# Shaping a minibinder for a DUF2007 protein

The target is a DUF2007 domain-containing protein from Betaproteobacteria.

Target sequence: MKLFLRCLDAIDAHHRANLLRSAGIRAEVRNTHLAGALGDIPFIEAGPQIWIDATESIERAQEVLKLAEAAPPQPDWRCECGENIEGQFAQCWNCGRIRPLDS

Starting binder sequence: SPKEELEKYIKMLKDLFDEYQKIAPKKNEKMVKKIKKALDKRDLDMLALRLRLFIARLEKEGDPNLEELLEKFKFVVDKFLIVYEEYKAEN

Folding the sequences together gives this model.
């Protein structure tokens, strides 16, 4: 695994990692653990990181994220449990079910 | 320890949701109720999911009266997610 992207926001880090995985890129969110309030981490900024497969092209991973940002937003969807879920999320907040596949 | 830090952030989140309900008592009632249930049960996976969606909703709503509270939520949720992943890795 190698460092691909440093994020300021764990919410965004998980979203981007999921986009990479959907394109067939192994991706992990790794967190920087801070001693105390934001203690002694020289030269390493606090915040979540996205790591990708060491054999993967950085340029390809960047292109995946760029294309996903340019794509039309996915429509909101209704989970079998009855909740309406925003299209940017593939998982229901109420029951955890995954968005149905396109038919 | 990760468990002690989780309890700290859970308490902070309970306090923030109490503040939110004072400011916006009729907004997002069902989701807030489910988040509070996850906080009480320590259902960490559902909590992490619901917190992310809740923040995204507040950002989209863009209520200027909630701007400061939203920044507090984002800070605490970011810390919670870091510790949550460490706790998950140990258990």
């Amino acid at each position: 695994m190698k460092l691909f992207l440093r994020c300021l926001d764990a919410i965004d880090a998980h979203h981007r990692a999921n986009l990479l995985r959907s394109a067939g890129i192994r991706a992990e969110v790794r967190n920087t653990h801070l001693a105390g309030a934001l203690g002694d981490i020289p030269f390493i900024e606090a915040g979540p990181q996205i790591w990708i497969d060491a054999t993967e092209s950085i340029e390809r991973a960047q292109e995946v994220l760029k294309l996903a940002e340019a794509a039309p937003p996915q429509p909101d969807w209704r989970c079998e449990c009855g909740e309406n879920i925003e299209g940017q999320f593939a998982q229901c907040w109420n029951c955890g079910r995954i968005r149905p596949l396109d038919s | 320890s990760p468990k002690e830090e989780l309890e700290k952030y859970i308490k902070m989140l309970k306090d923030l949701f109490d503040e939110y309900q004072k400011i916006a008592p009729k907004k997002n009632e069902k989701m807030v109720k489910k988040i509070k249930k996850a906080l009480d049960k320590r259902d960490l996976d559902m909590l992490a999911l619901r917190l992310r969606l809740f923040i995204a909703r507040l950002e989209k709503e863009g209520d200027p009266n909630l701007e400061e509270l939203l920044e507090k939520f984002k800070f605490v949720v970011d810390k919670f997610l870091i510790v949550y992943e460490e706790y998950k890795a140990e258990n």

Every structure and effect described here was predicted, and none rests on a binding measurement.

## Binder helices 4 and 2

The first trial made the substitution D78N in binder helix 4, and predicted affinity was higher. The aspartate had hydrogen-bonded to the backbone of target A10. Asparagine bonded to the backbone of both A10 and I11, and packed against target D9 and I11. A neutral amide may sit more comfortably than a carboxylate beside the acidic D9. This design became the parent sequence, the best so far and the basis for further substitutions.

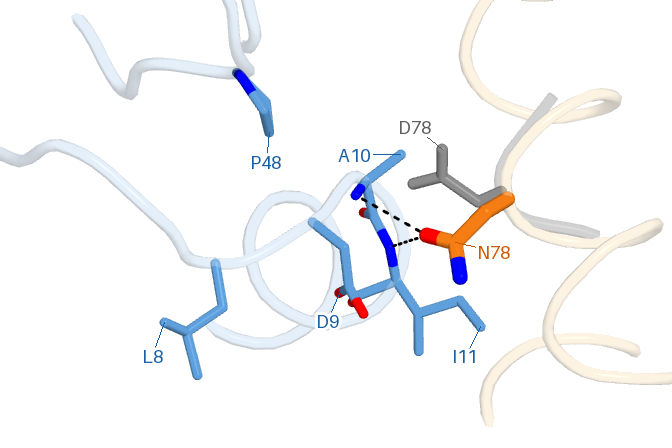
D78N near target D9, A10 and I11, with the old side chain in gray, the new one in orange and target residues in blue. In every panel, a dashed line is a polar contact in that particular model; the description keeps to bonds found in a majority of the models.

K41E, in binder helix 2, was predicted to diminish binding and was discarded. Neither lysine nor glutamate made steady contact with the target. Elsewhere, binder L49 lost target C95 and G96, and binder R50 traded a hydrogen bond to target N94 for one to the W93 backbone. No direct contact explained the result.

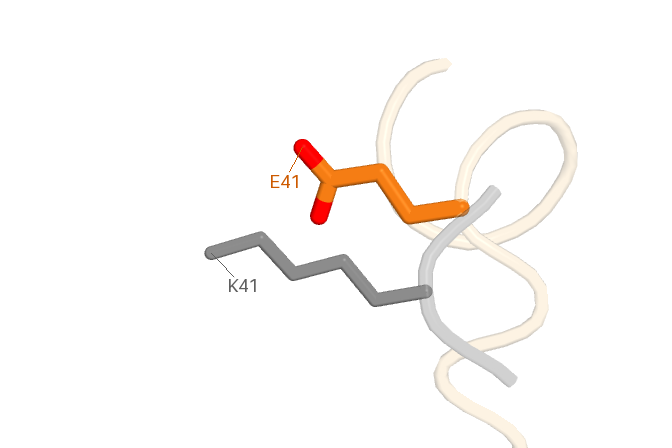
K41E, with no target residue close enough to be drawn.

## Helix 3 and target F89

Trial 3 combined L53N and A56I in binder helix 3 with I82E in helix 4. Predicted binding was much stronger. Where alanine had only grazed target F89, I56 packed against I11, H15 and F89. Position 53 kept target W93 and exchanged Q91 for F89, while position 82 went from packing on target N31 to a backbone hydrogen bond with it. Binder R57 also gained a salt bridge to target E86.

Filling the space around position 56 plausibly helped, though this trial could not divide the credit. All three substitutions joined D78N in the parent sequence.

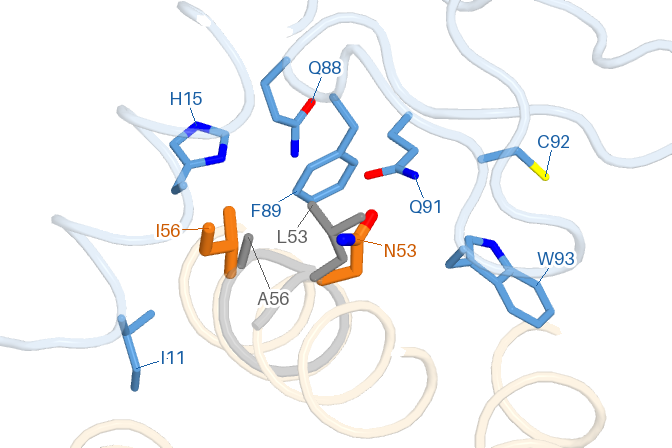
L53N and A56I beside target I11, H15, F89 and W93.

With I56V, predicted affinity was far lower, so isoleucine stayed. Valine still touched target F89 but no longer reached I11 or H15. It is only one carbon smaller, which suggests that this position needs enough length to span the gap between the target's helix and its F89 loop.

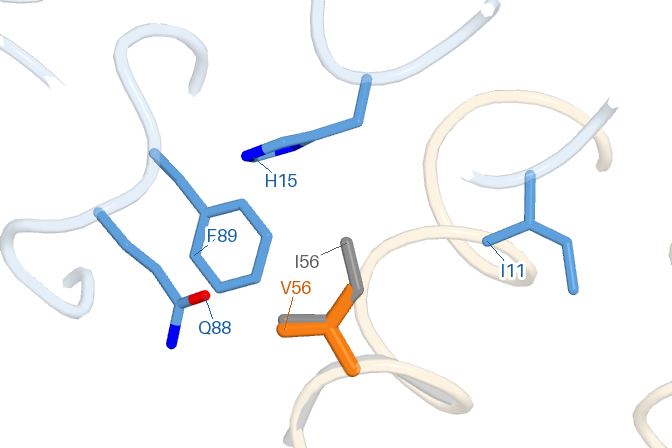
I56V among target I11, H15, Q88 and F89.

## Around target H14

E85L, in binder helix 4, made the design much less likely to bind, by the model. Glutamate had hydrogen-bonded to target H14 and packed against both H14 and V29. Leucine, which has no polar tip, kept only the H14 packing. Other contacts disappeared too, including that of binder Y84 with target H14. The parent sequence kept E85.

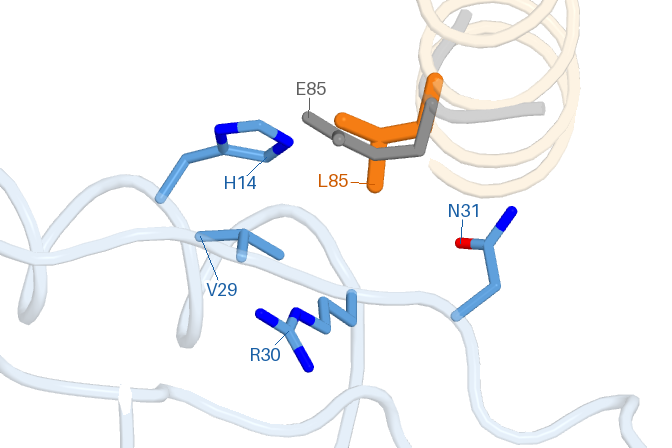
E85L near target H14, V29 and N31.

Trial 6 tested R52Y in binder helix 3, and predicted binding was weaker. Tyrosine preserved arginine's packing against target H14, H15 and N18, added F89, and hydrogen-bonded to N18. However, the salt bridge from binder R57 to target E86 was lost. That loss, or the missing positive charge, may have outweighed the added contacts. R52 was retained.

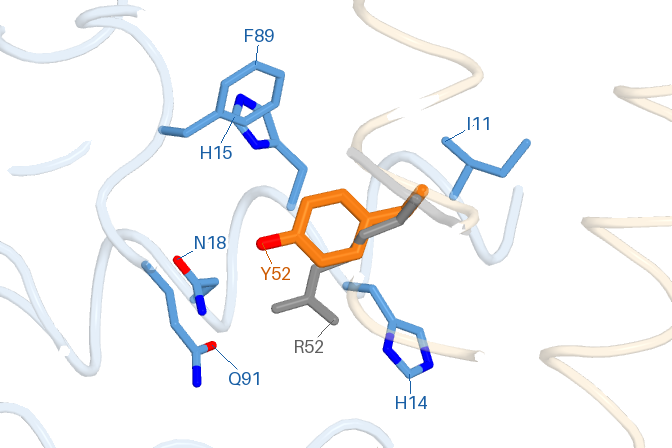
R52Y beside target H14, H15, N18 and F89.

For E85Q, predicted affinity was far lower, and the substitution was rejected. The model could not place the binder reliably, so there were no new contacts to compare with glutamate's hold on target H14 and V29. Glutamine has nearly the same shape and can still form hydrogen bonds. Together with the leucine result, this pointed to a need for the charged carboxylate.

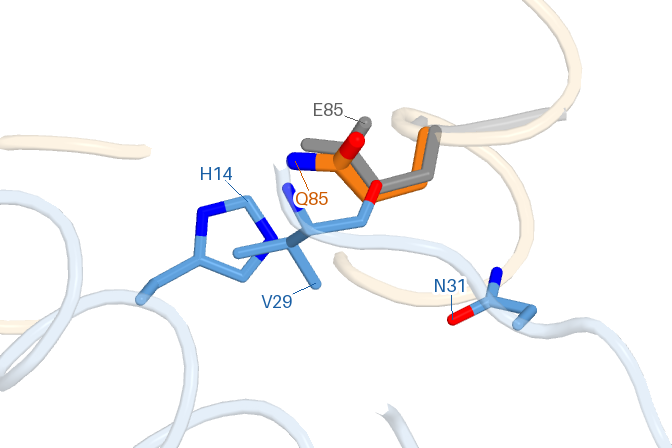
E85Q near target H14, V29 and N31, with the variant laid onto the earlier design's pose.

## The W93 and F89 loop and its neighbors

Trial 8 brought together K34N, L49R and E86Q, in binder helices 2, 3 and 4. They were predicted to diminish binding sharply, and no dependable complex emerged. In the parent sequence, K34 lay against target W93 and hydrogen-bonded to N94, L49 packed on target Q91 and W93, and binder E86 hardly met target N31. Disturbing the cover over the tryptophan was a plausible cause, but no substitution was isolated, and none was kept.

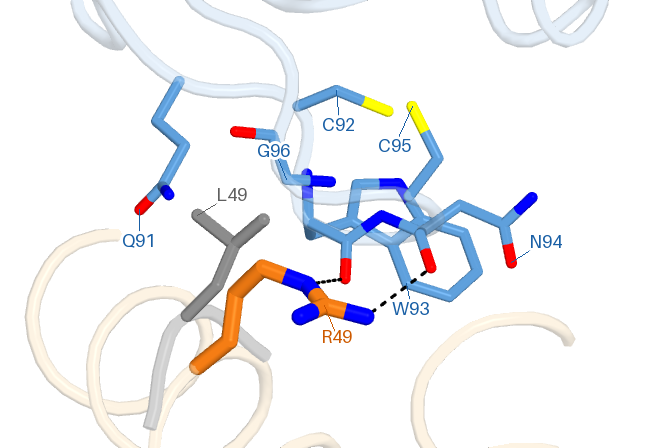
L49R beside target Q91, W93 and C95.

The binder carrying M31W, I56Y and N78I was far less likely to bind, by the model, and was set aside. Its position on the target was uncertain. Large rings had replaced the methionine against target W93 and the isoleucine between target I11, H15 and F89, possibly crowding both sites. Isoleucine at 78 also lacked the amide that had bonded to the target backbone. Any of these could have contributed.

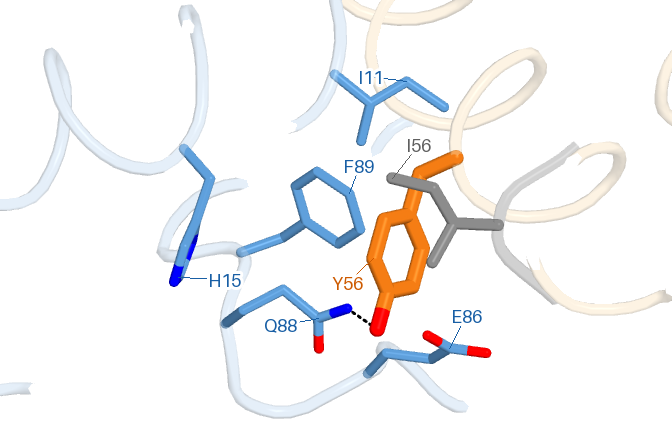
I56Y among target I11, H15 and F89.

Next came K34A, R50L and E85Q, for which predicted binding was much weaker, with no trustworthy arrangement of the two chains. Binder K34 and R50 had both packed on target W93 and supplied hydrogen bonds to its loop, which alanine and leucine side chains cannot do. But E85Q alone had already caused a large drop, so the trial revealed little about the other two. None was carried forward.

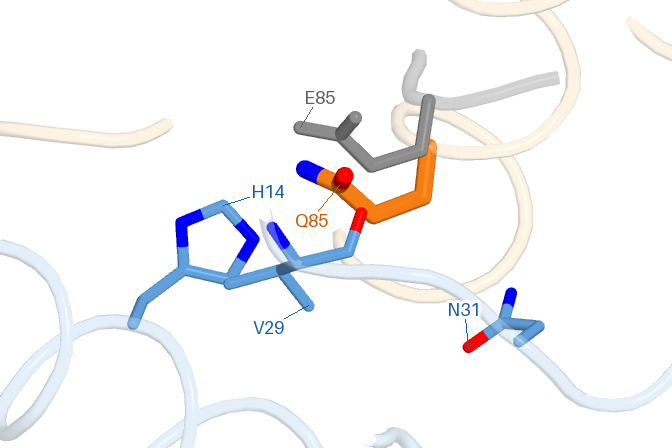
E85Q near target H14, V29 and N31.

Trial 11 placed R52T, R57F and K60A in binder helix 3. Predicted affinity was lower. T52 kept target H14 and H15 but lost N18. F57 gave up the salt bridge to target E86 and packed on F89, as did A60, where lysine had only brushed target E86 and Q88. Binder K27 and K34 found new salt bridges, though K34 lost its bond to target N94. Removing three positive charges may have been costly near the target's acidic loop residues. The parent sequence stood.

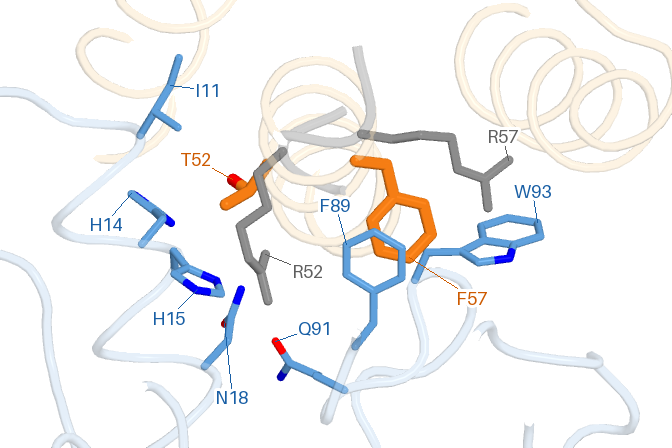
R52T and R57F near target H14, H15, N18 and F89.

I56L left predicted binding about the same. Leucine packed against target I11, H15 and F89, just as isoleucine had. Set beside the valine result, this suggested that size and reach mattered more than where the side chain branched. With no clear gain, I56 stayed.

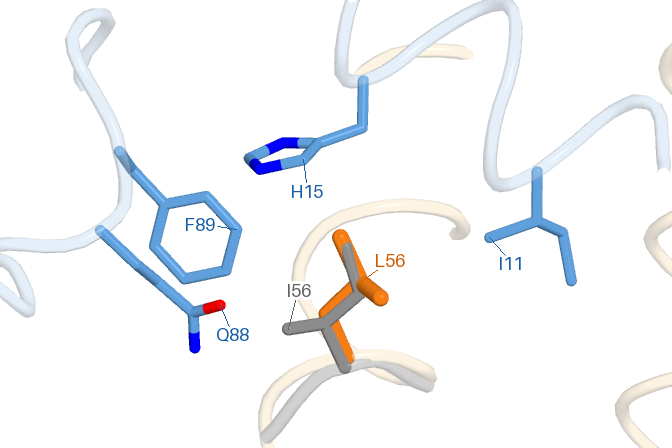
I56L among target I11, H15, Q88 and F89.

M31L, in binder helix 2, was predicted to diminish binding greatly. Leucine touched target W93 as methionine had, so the local contacts did not explain the drop. Farther away, binder R57 and K60 gained packing on target F89 and Q88, while binder R52 lost target N18, and binder L81 and Y84 lost target H14. Perhaps the less flexible leucine changed how the binder sat. Methionine was kept.

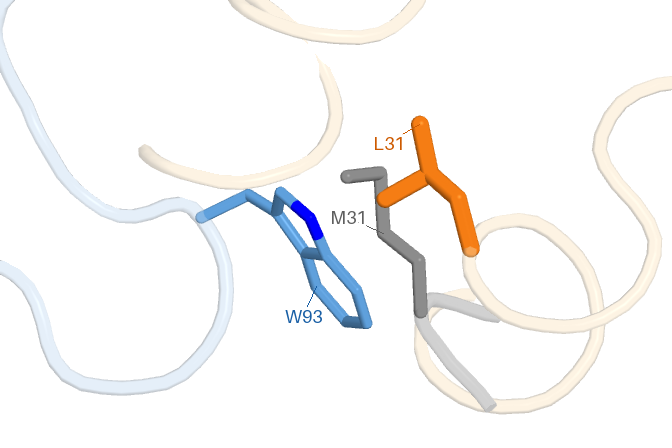
M31L beside target W93.

## From the A10 backbone across to W93

Trial 14 introduced K74N, N78V and E86L in binder helix 4, and predicted affinity was far lower. The model settled on no reliable binding mode. Binder K74 and E86 had made only glancing contact, with target I11 and N31 respectively, whereas N78 had bonded to the backbone of target A10 and I11. That made valine the natural suspect, though its effect was not separated from the others. All three were dropped.

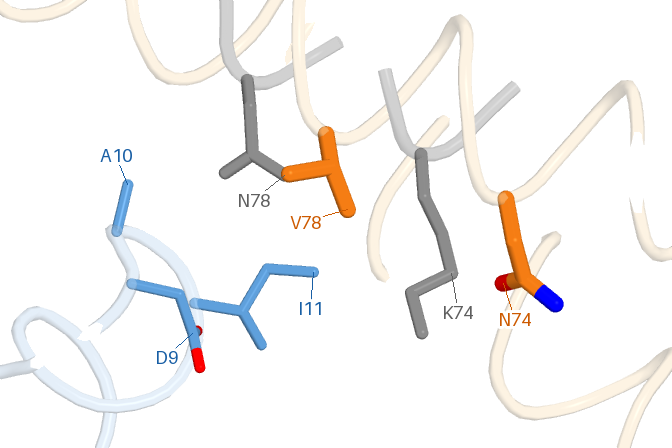
N78V and K74N near target D9, A10 and I11.

With N78E alone, the design was much less likely to bind, by the model, and could not be positioned with confidence. Glutamate is longer than asparagine and returned a negative charge to the neighborhood of target D9. Since aspartate had also fared worse there, a short, neutral amide seemed the best match for this stretch of backbone. N78 remained.

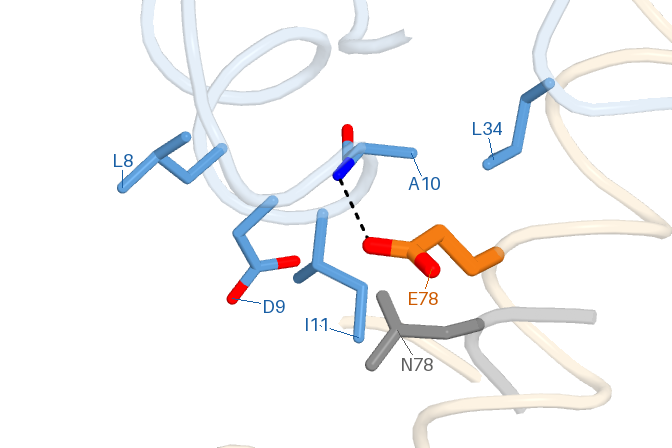
N78E near target D9, A10 and I11.

E85F gave much weaker predicted binding and was not adopted. The ring packed against target H14 but lost glutamate's hydrogen bond to it and the contact with V29. The binder shifted, losing the bond from its E82 backbone to target N31 and the packing of its Y84 on target H14. As with leucine, hydrophobic contact apparently could not replace the carboxylate.

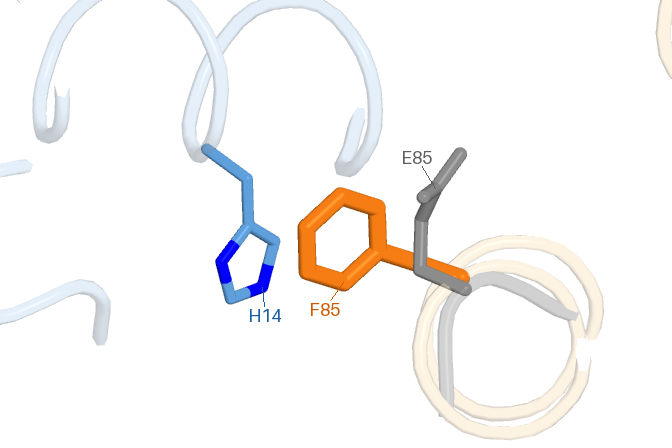
E85F beside target H14, with the old binder laid onto the new pose.

K30S and M31W in binder helix 2, together with L49M in helix 3, were predicted to diminish binding heavily, leaving no credible complex. All three original residues had packed on target W93. K30 had also formed a salt bridge with target E83, which serine cannot make. M31W had now appeared in two poorly scoring combinations but never alone, so its share was unknown. These substitutions were discarded.

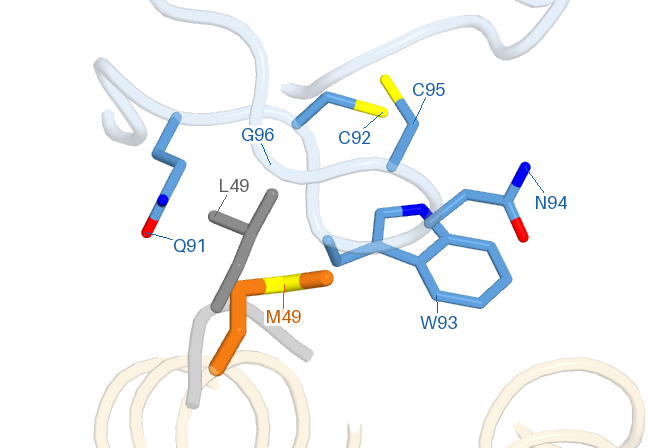
L49M beside target Q91, W93 and C95.

## What this target wants from a binder

The best design came from trial 3 and carried L53N, A56I, D78N and I82E. Its predicted binding was much stronger than that of the starting design, and its interface was modelled with confidence.

Final binder sequence: SPKEELEKYIKMLKDLFDEYQKIAPKKNEKMVKKIKKALDKRDLDMLALRLRNFIIRLEKEGDPNLEELLEKFKFVVNKFLEVYEEYKAEN

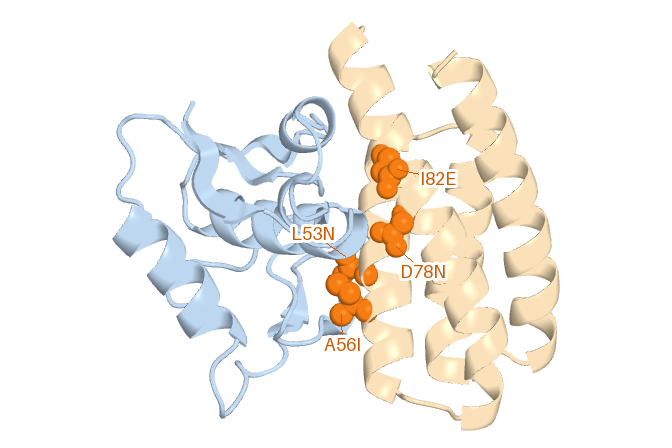
The final complex, with the target in pale blue, the binder in pale orange and side chains that differ from the start as orange spheres.

Along the target's helix, the predictions favor a combination of nonpolar packing and specific polar groups. Binder position 56 wants isoleucine or leucine, long enough to reach target I11, H15 and F89, with binder I55, V77 and L81 also covering I11. Position 78 favors asparagine against the backbone of target A10 and I11. Position 85 favors glutamate, bonded to target H14, and position 52 favors arginine over tyrosine beside target H14, H15 and N18.

Around target W93, the predictions favor keeping binder K30, M31, K34, L49, R50 and N53, with binder K30 and R57 pairing with target E83 and E86. Of these, only M31 was tested alone, so support for the others is less direct.

The changes to avoid, by these predictions, are a shorter side chain at binder position 56, an acid at 78, a neutral replacement at 85, leucine at 31 and glutamate at 41. Neither added contacts nor a conservative swap guaranteed that predicted affinity would hold.